The target is a C-type lectin domain-containing protein from the coelacanth Latimeria chalumnae, possibly a single domain of it: TCCKHPKDPTNMDSKIRCPSGWFIYLTHCYGYFEETLSWEDAEKECVSYGLGTHLASVHNFIEGALIASFISQYQNTTNVWIGGQNNKKAHQWEWKDGSPFKYKSWKKGKPSCSAKGHTCMELTAAQGLRKWSDSACHNTRPFVCKFLAKTKMP

The starting design is a 68-residue minibinder: QPINFSIMLFAILDKLTDEQLRQYVKDHREYMREVLKDFKDNPSIEEYHKKHHPRVYKIIKEELAKNQ

Computed backbone of the complex, before any changes:
Amino acid sequence: TCCKHPKDPTNMDSKIRCPSGWFIYLTHCYGYFEETLSWEDAEKECVSYGLGTHLASVHNFIEGALIASFISQYQNTTNVWIGGQNNKKAHQWEWKDGSPFKYKSWKKGKPSCSAKGHTCMELTAAQGLRKWSDSACHNTRPFVCKFLAKTKMP
Amino acid sequence: QPINFSIMLFAILDKLTDEQLRQYVKDHREYMREVLKDFKDNPSIEEYHKKHHPRVYKIIKEELAKNQ
Repeated sequence: TCCKHPKDPTNMDSKIRCPSGWFIYLTHCYGYFEETLSWEDAEKECVSYGLGTHLASVHNFIEGALIASFISQYQNTTNVWIGGQNNKKAHQWEWKDGSPFKYKSWKKGKPSCSAKGHTCMELTAAQGLRKWSDSACHNTRPFVCKFLAKTKMP
Repeated sequence: QPINFSIMLFAILDKLTDEQLRQYVKDHREYMREVLKDFKDNPSIEEYHKKHHPRVYKIIKEELAKNQ
């Protein structure tokens, strides 16, 4: 036994897994929650799951379509919170998870230019949950959480 | 529980043109390999895709068969 093969210290299955009831897309997990909460309370609920979980950001057509299809299996009549909020000091929309806000899928005429106060982003049921609207953050809605699934460490 | 995720994914991918779909697979080769690996445990899901989304299934297999 003069030779010994080094063991991979991770010895982990590189396959990405999500919690039961969540779906995976690329390297992220997404969960839909029917409980209606204000935007801030929904964000707190997402954060409470750990793993860097936040209200979901949306960065392209396929991601948005998958989220809409997933929610539609449960309901398609109620608007749904996602992770966008209007930063009035910076005069720009931001994703709560800190990801870049570049892709846009606003419903025609949105966001509202005349809106007062703190506004938050929702998927619109009237547009198949594919388009976004701004809404008063204290409104209560079901919501979508998203987190980056762990990948194999080098 | 919701429908198998790959059923949603393939239905959405089937809305892409061939060019867009090939580029999507090139951009996400590792992910697409993992999607297809799950068919080993779910042969009926693979047959479903061959029947209902044959263009998507064919293009994914072709792109993944390319070296790189």

The site on the target is largely hydrophobic. Phe61, Ile62, Ala65, Leu66, Ser69, Phe70 and Gln73 form a helical face, next to the strand residues Phe23, Ile24 and Tyr25 and the loop residues Leu26 and Arg130. The binder lays its first helix across this surface, while its Tyr24, His28 and Tyr31 gather around the target's Tyr25 and Leu26. All structures and binding changes here are computational predictions rather than observations. Each step is compared with the reference, the best design so far.

The first step puts leucine in place of Arg29, a residue of the binder's third helix with no steady target contact. The predicted binding outlook is neutral. Leucine makes no steady contact either, which probably explains why removing the charge matters little. Elsewhere, binder Ile3 stops packing against target Gln73, at no evident cost.

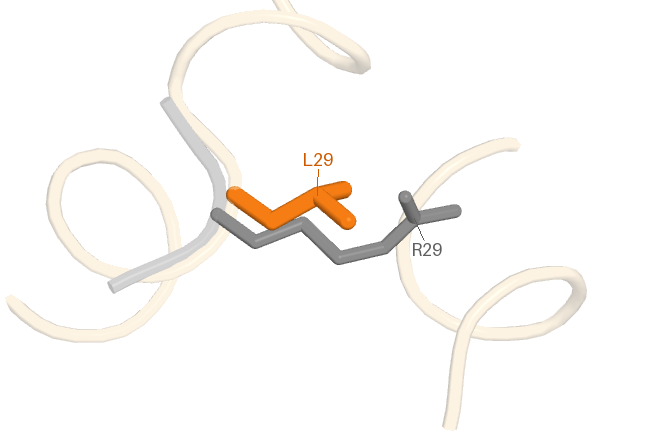
Leucine in place of Arg29, with the old side chain gray and the new one orange; target residues, blue in close-ups, are too distant to appear. Only one of the repeated predictions is pictured each time, with dashes for its possible hydrogen bonds; the description keeps to bonds found in a majority of the models.

Next comes phenylalanine in place of Asp38, which forms a salt bridge from the third helix to the target's Lys15. Incorporating it is predicted to reduce affinity. The ring finds no steady partner, and the backbone hydrogen bond from binder Ile3 to target Gln73 disappears along with the salt bridge. Which loss matters, if either, is unclear.

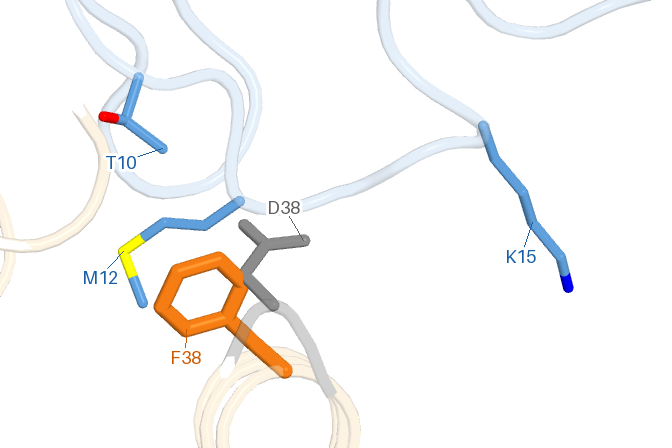
Phenylalanine in place of Asp38, with target Thr10, Met12 and Lys15.

The same position then takes tyrosine in place of Asp38. Relative to the reference, this does essentially nothing to modelled binding. Tyrosine has no steady contact, the pose shifts, and binder Phe5 leaves target Leu66. Both rings give up the salt bridge, so that pairing seems dispensable, and the contacts do not explain why they fare differently.

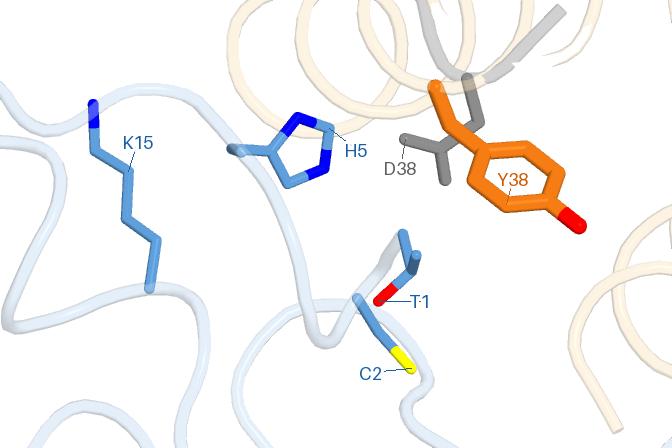
Tyrosine in place of Asp38, with target Thr1, Cys2, His5 and Lys15.

In the first helix, valine goes in place of Leu13, which only grazes the target's Ile62. The computed verdict is reduced binding. Valine grazes the same residue, but binder Ile3 loses its hydrogen bond to target Gln73. Valine branches close to the backbone and favors helices less than leucine does, so it may unsettle the helix that presents the neighboring contacts.

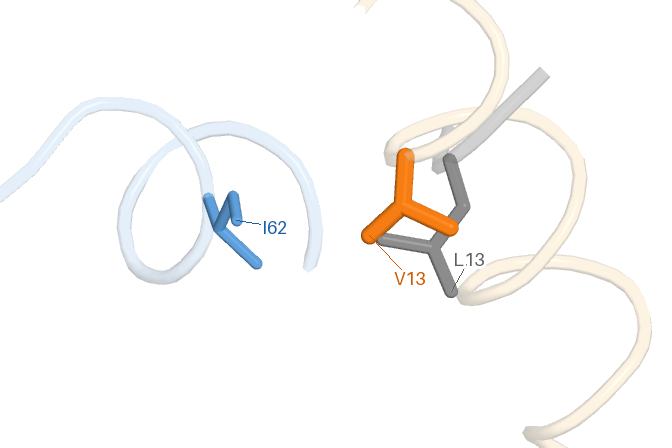
Valine in place of Leu13, with target Ile62.

At the start of that helix, proline goes in place of Phe5, whose ring lies against the target's Phe23, Ile24, Tyr25 and Leu66. The outlook for predicted binding is neutral. Proline keeps only Ile24, while binder Met8 picks up target Phe23. That compensation, together with proline's ease in the first turn of a helix, may make the ring expendable.

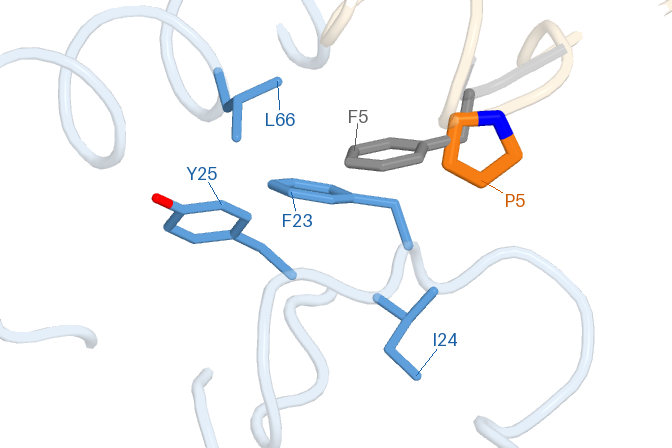
Proline in place of Phe5, with target Phe23, Ile24, Tyr25 and Leu66.

Two swaps follow together: lysine in place of Pro2, which rests on target Phe70 from the opening loop, and phenylalanine in place of Tyr31, which meets target Tyr25 and Leu26 from the third helix. Incorporating them is not expected to alter affinity. Lysine makes no steady contact, and phenylalanine keeps both of tyrosine's partners, suggesting that the ring matters more than its hydroxyl.

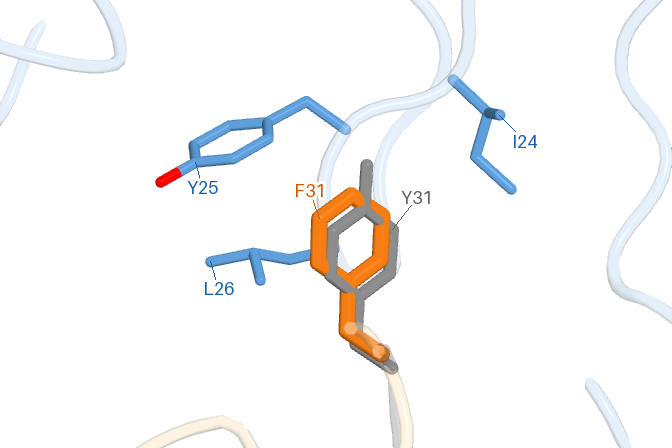
Phenylalanine in place of Tyr31, with target Ile24, Tyr25 and Leu26.

Back at the binder's contact with target Phe23, Ile24, Tyr25 and Leu66, isoleucine goes in place of Phe5. What this variant does to predicted binding is improve it, and it becomes the reference. Isoleucine touches only Phe23 and Leu66, so the gain does not come from a wider reach. A compact hydrophobic side chain may sit between those two more comfortably than a ring, while filling the space better than proline.

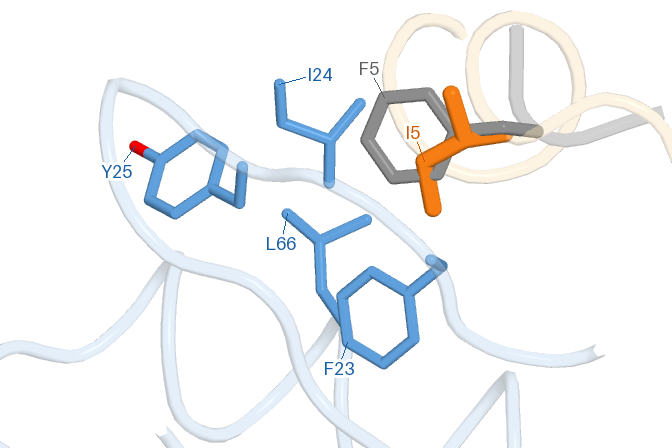
Isoleucine in place of Phe5, with target Phe23, Ile24, Tyr25 and Leu66.

The next step pairs glutamine in place of Met8, which lies on target Ser69 and Phe70 from the first helix, with aspartate in place of Glu30, a third-helix residue without steady contact. The modelled verdict is weaker binding. Glutamine keeps Ser69 but loses Phe70, and aspartate stays unengaged. A polar amide is plausibly a poor substitute for methionine beside an aromatic ring, though aspartate's lower helix preference could also contribute.

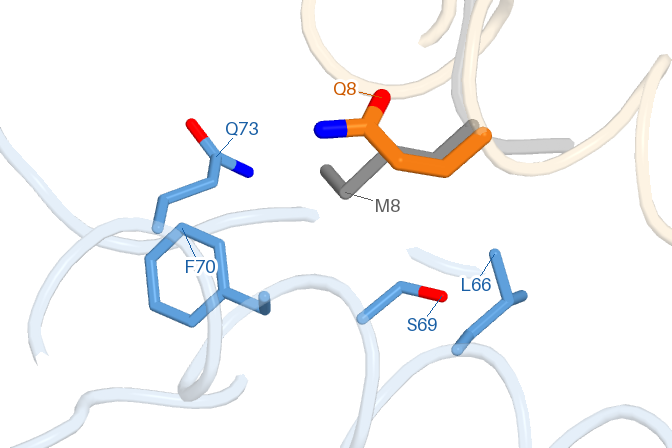
Glutamine in place of Met8, with target Leu66, Ser69, Phe70 and Gln73.

Valine in place of Pro2, which now just brushes target Phe70, Gln73 and Tyr74, comes with phenylalanine in place of Ile5, the contact to target Phe23 and Leu66. The predicted outlook is strongly negative. Valine has no steady partner, and the restored ring touches the same two residues as isoleucine. Undoing the earlier gain probably accounts for part of the drop, but the contacts do not explain its size.

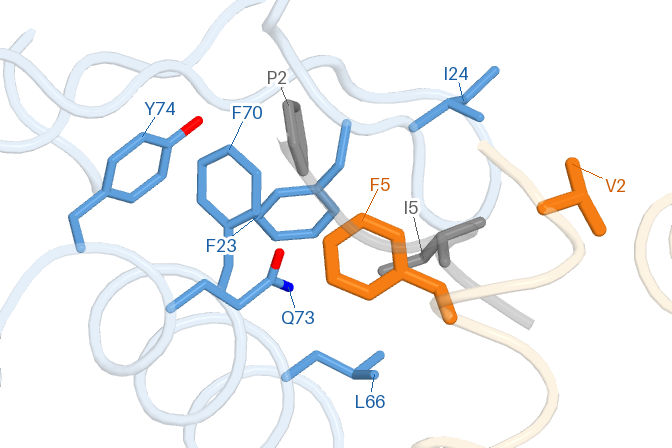
Phenylalanine in place of Ile5 and valine in place of Pro2, with target Phe23, Ile24, Leu66, Phe70, Gln73 and Tyr74.

Just past the first helix, isoleucine goes in place of Leu16, a loop residue skimming target Ile62, along with serine in place of Lys37, which has no steady contact from the third helix. Incorporating both is predicted to leave affinity about where it is. Isoleucine settles against target Phe61 and serine stays free, so this added hydrophobic contact brings no net gain.

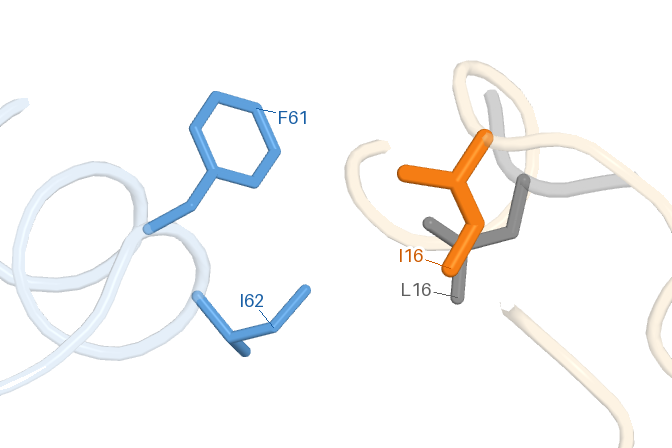
Isoleucine in place of Leu16, with target Phe61 and Ile62.

Another pair puts isoleucine in place of Leu13, at the fringe of target Ile62, and histidine in place of Tyr31, the partner of target Tyr25 and Leu26. The variant lowers modelled binding sharply. Yet isoleucine packs against Ile62, histidine keeps both partners, and binder Ile3 gains target Phe23 and Phe70. The contacts therefore offer no explanation. Branching near the backbone at 13, as with valine, or a smaller, more polar ring at 31 could be responsible.

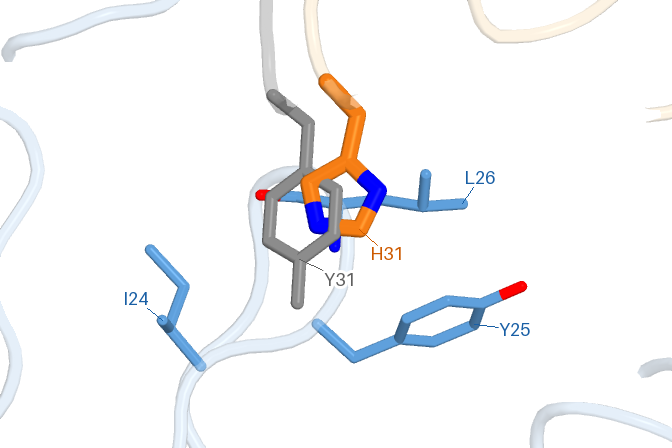
Histidine in place of Tyr31, with target Ile24, Tyr25 and Leu26.

Leucine in place of the lightly engaged Pro2 is then combined with leucine in place of Ile12, which sits in the first helix over target Ile62, Ala65 and Leu66. The predicted verdict is reduced binding. Leu2 reaches target Ile24, Leu12 trades Ile62 for Phe61, and the pose shifts, with binder Met8 losing target Phe70. Either swap could be pulling the helix out of its preferred seat.

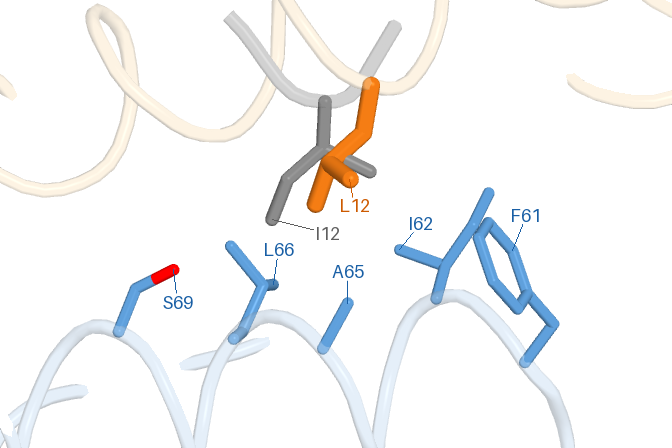
Leucine in place of Ile12, with target Phe61, Ile62, Ala65, Leu66 and Ser69.

A single swap follows, histidine in place of Pro2, at the margin of target Phe70, Gln73 and Tyr74. The computed binding outlook is neutral. Histidine makes no steady contact, which suggests that proline's light touch contributes little.

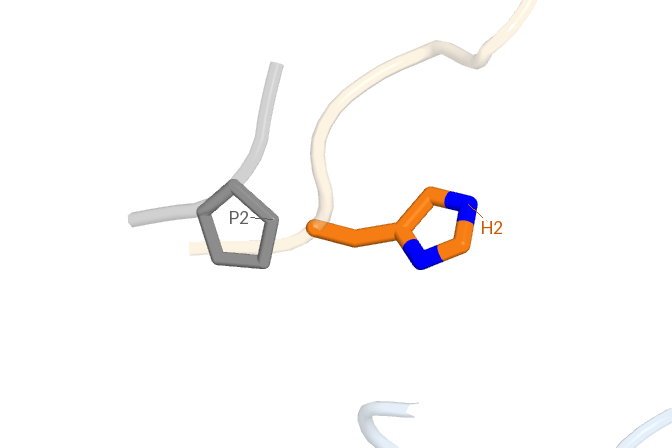
Histidine in place of Pro2, with the old binder laid onto the new pose and no target residue near enough to draw.

In the loop before the third helix, aspartate goes in place of His28, which leans on the target's Leu26. Incorporating it is predicted to reduce affinity greatly. The variant has no reliable pose, so its contacts cannot be read. A short, charged side chain may be a poor cover for leucine, or it may disturb the binder's loop.

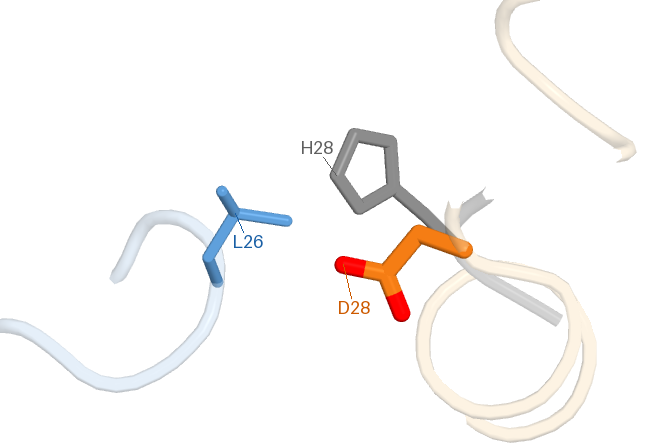
Aspartate in place of His28, with target Leu26.

The third helix next takes valine in place of Tyr31, the ring on target Tyr25 and Leu26, and tyrosine in place of Glu34, which barely reaches target Ser14 and Lys15. Against the reference, the pair makes predicted binding far worse. Again the binder cannot be placed with confidence. Losing the ring at 31 is a plausible cause, but so is the added bulk at 34.

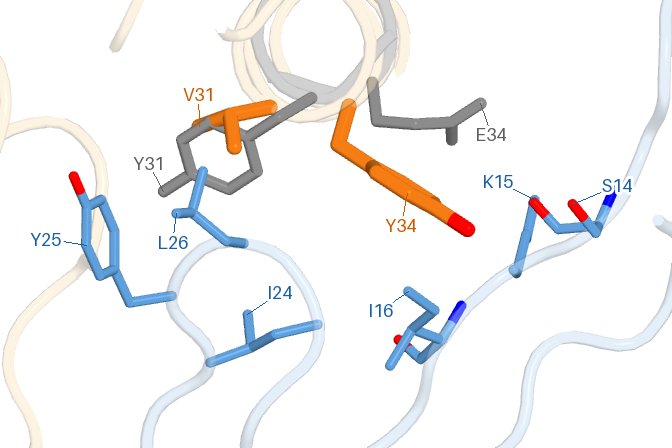
Valine in place of Tyr31 and tyrosine in place of Glu34, laid onto the earlier pose, with target Ser14, Lys15, Ile16, Ile24, Tyr25 and Leu26.

The first helix takes leucine in place of Met8, over target Ser69 and Phe70, and valine in place of Ile12, over target Ile62, Ala65 and Leu66. The verdict is a decline in expected binding. Both keep their partners, and binder Pro2 gains target Tyr74, but binder Ile5 loses target Leu66. Shorter side chains may fill this surface less snugly, though neither swap is tested alone.

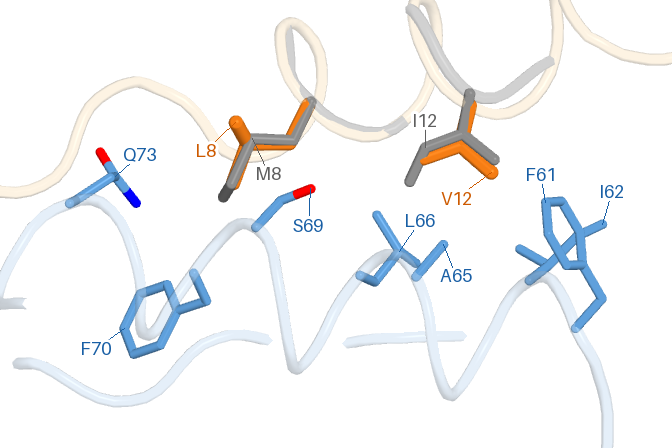
Valine in place of Ile12 and leucine in place of Met8, with target Phe61, Ile62, Ala65, Leu66, Ser69, Phe70 and Gln73.

Serine in place of Asn4, a loop residue without steady contact, is paired with glutamate in place of the binder's Lys15, whose positive charge sits near target Arg130 at the end of the first helix. The predicted outlook is strongly positive, and this variant becomes the reference. Glutamate forms a salt bridge with Arg130, binder Leu16 now packs against target Phe61 and Ile62, and serine stays unengaged. Turning repulsion into attraction is the likeliest cause, although serine may help by capping the helix.

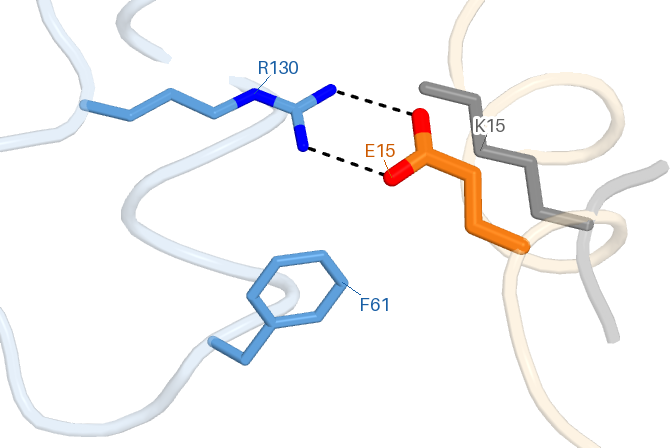
Glutamate in place of binder Lys15, with target Phe61 and Arg130.

The best design overall carries Ser4, Ile5 and Glu15. It has a confidently modelled interface and is predicted to bind far better than the starting design: QPISISIMLFAILDELTDEQLRQYVKDHREYMREVLKDFKDNPSIEEYHKKHHPRVYKIIKEELAKNQ

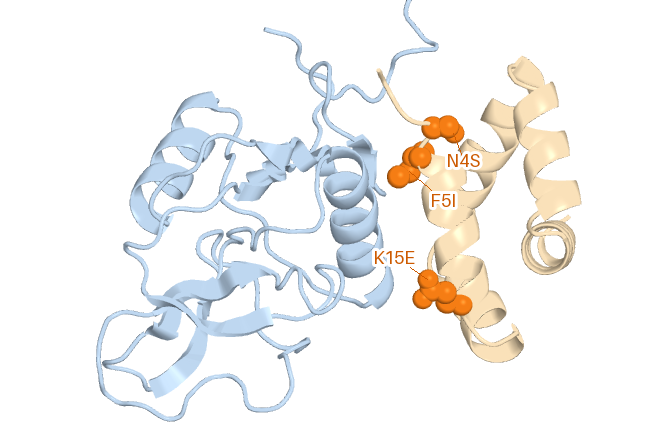
The whole final complex, with the target pale blue, the binder pale orange and side chains that differ from the start as orange spheres.

For this target, the predictions favor a hydrophobic helical face that ends in a negative charge. On that face, binder Ile5 meets target Phe23 and Leu66, Met8 covers Leu66, Ser69 and Phe70, Leu9 adds to Leu66, and Ile12 sits over Ile62, Ala65 and Leu66. Isoleucine is preferred to phenylalanine or proline at 5, and every variant altering Met8 or Ile12 fares worse, though always with a second swap. Glutamate at 15 complements target Arg130, with Leu16 beside it on Phe61 and Ile62.

Around the target's Tyr25 and Leu26, the predictions favor keeping binder His28 and a tyrosine or phenylalanine at 31. Binder Tyr24 hydrogen-bonds to target Tyr25 and packs against it and Ile62, but it and Leu9 are never varied. Binder positions 2, 29 and 37 appear more forgiving. The choices to avoid are a positive charge facing Arg130, aspartate at 28, phenylalanine at 38 and valine at 13, and, less certainly, isoleucine at 13, a polar side chain at 8 and histidine or valine at 31.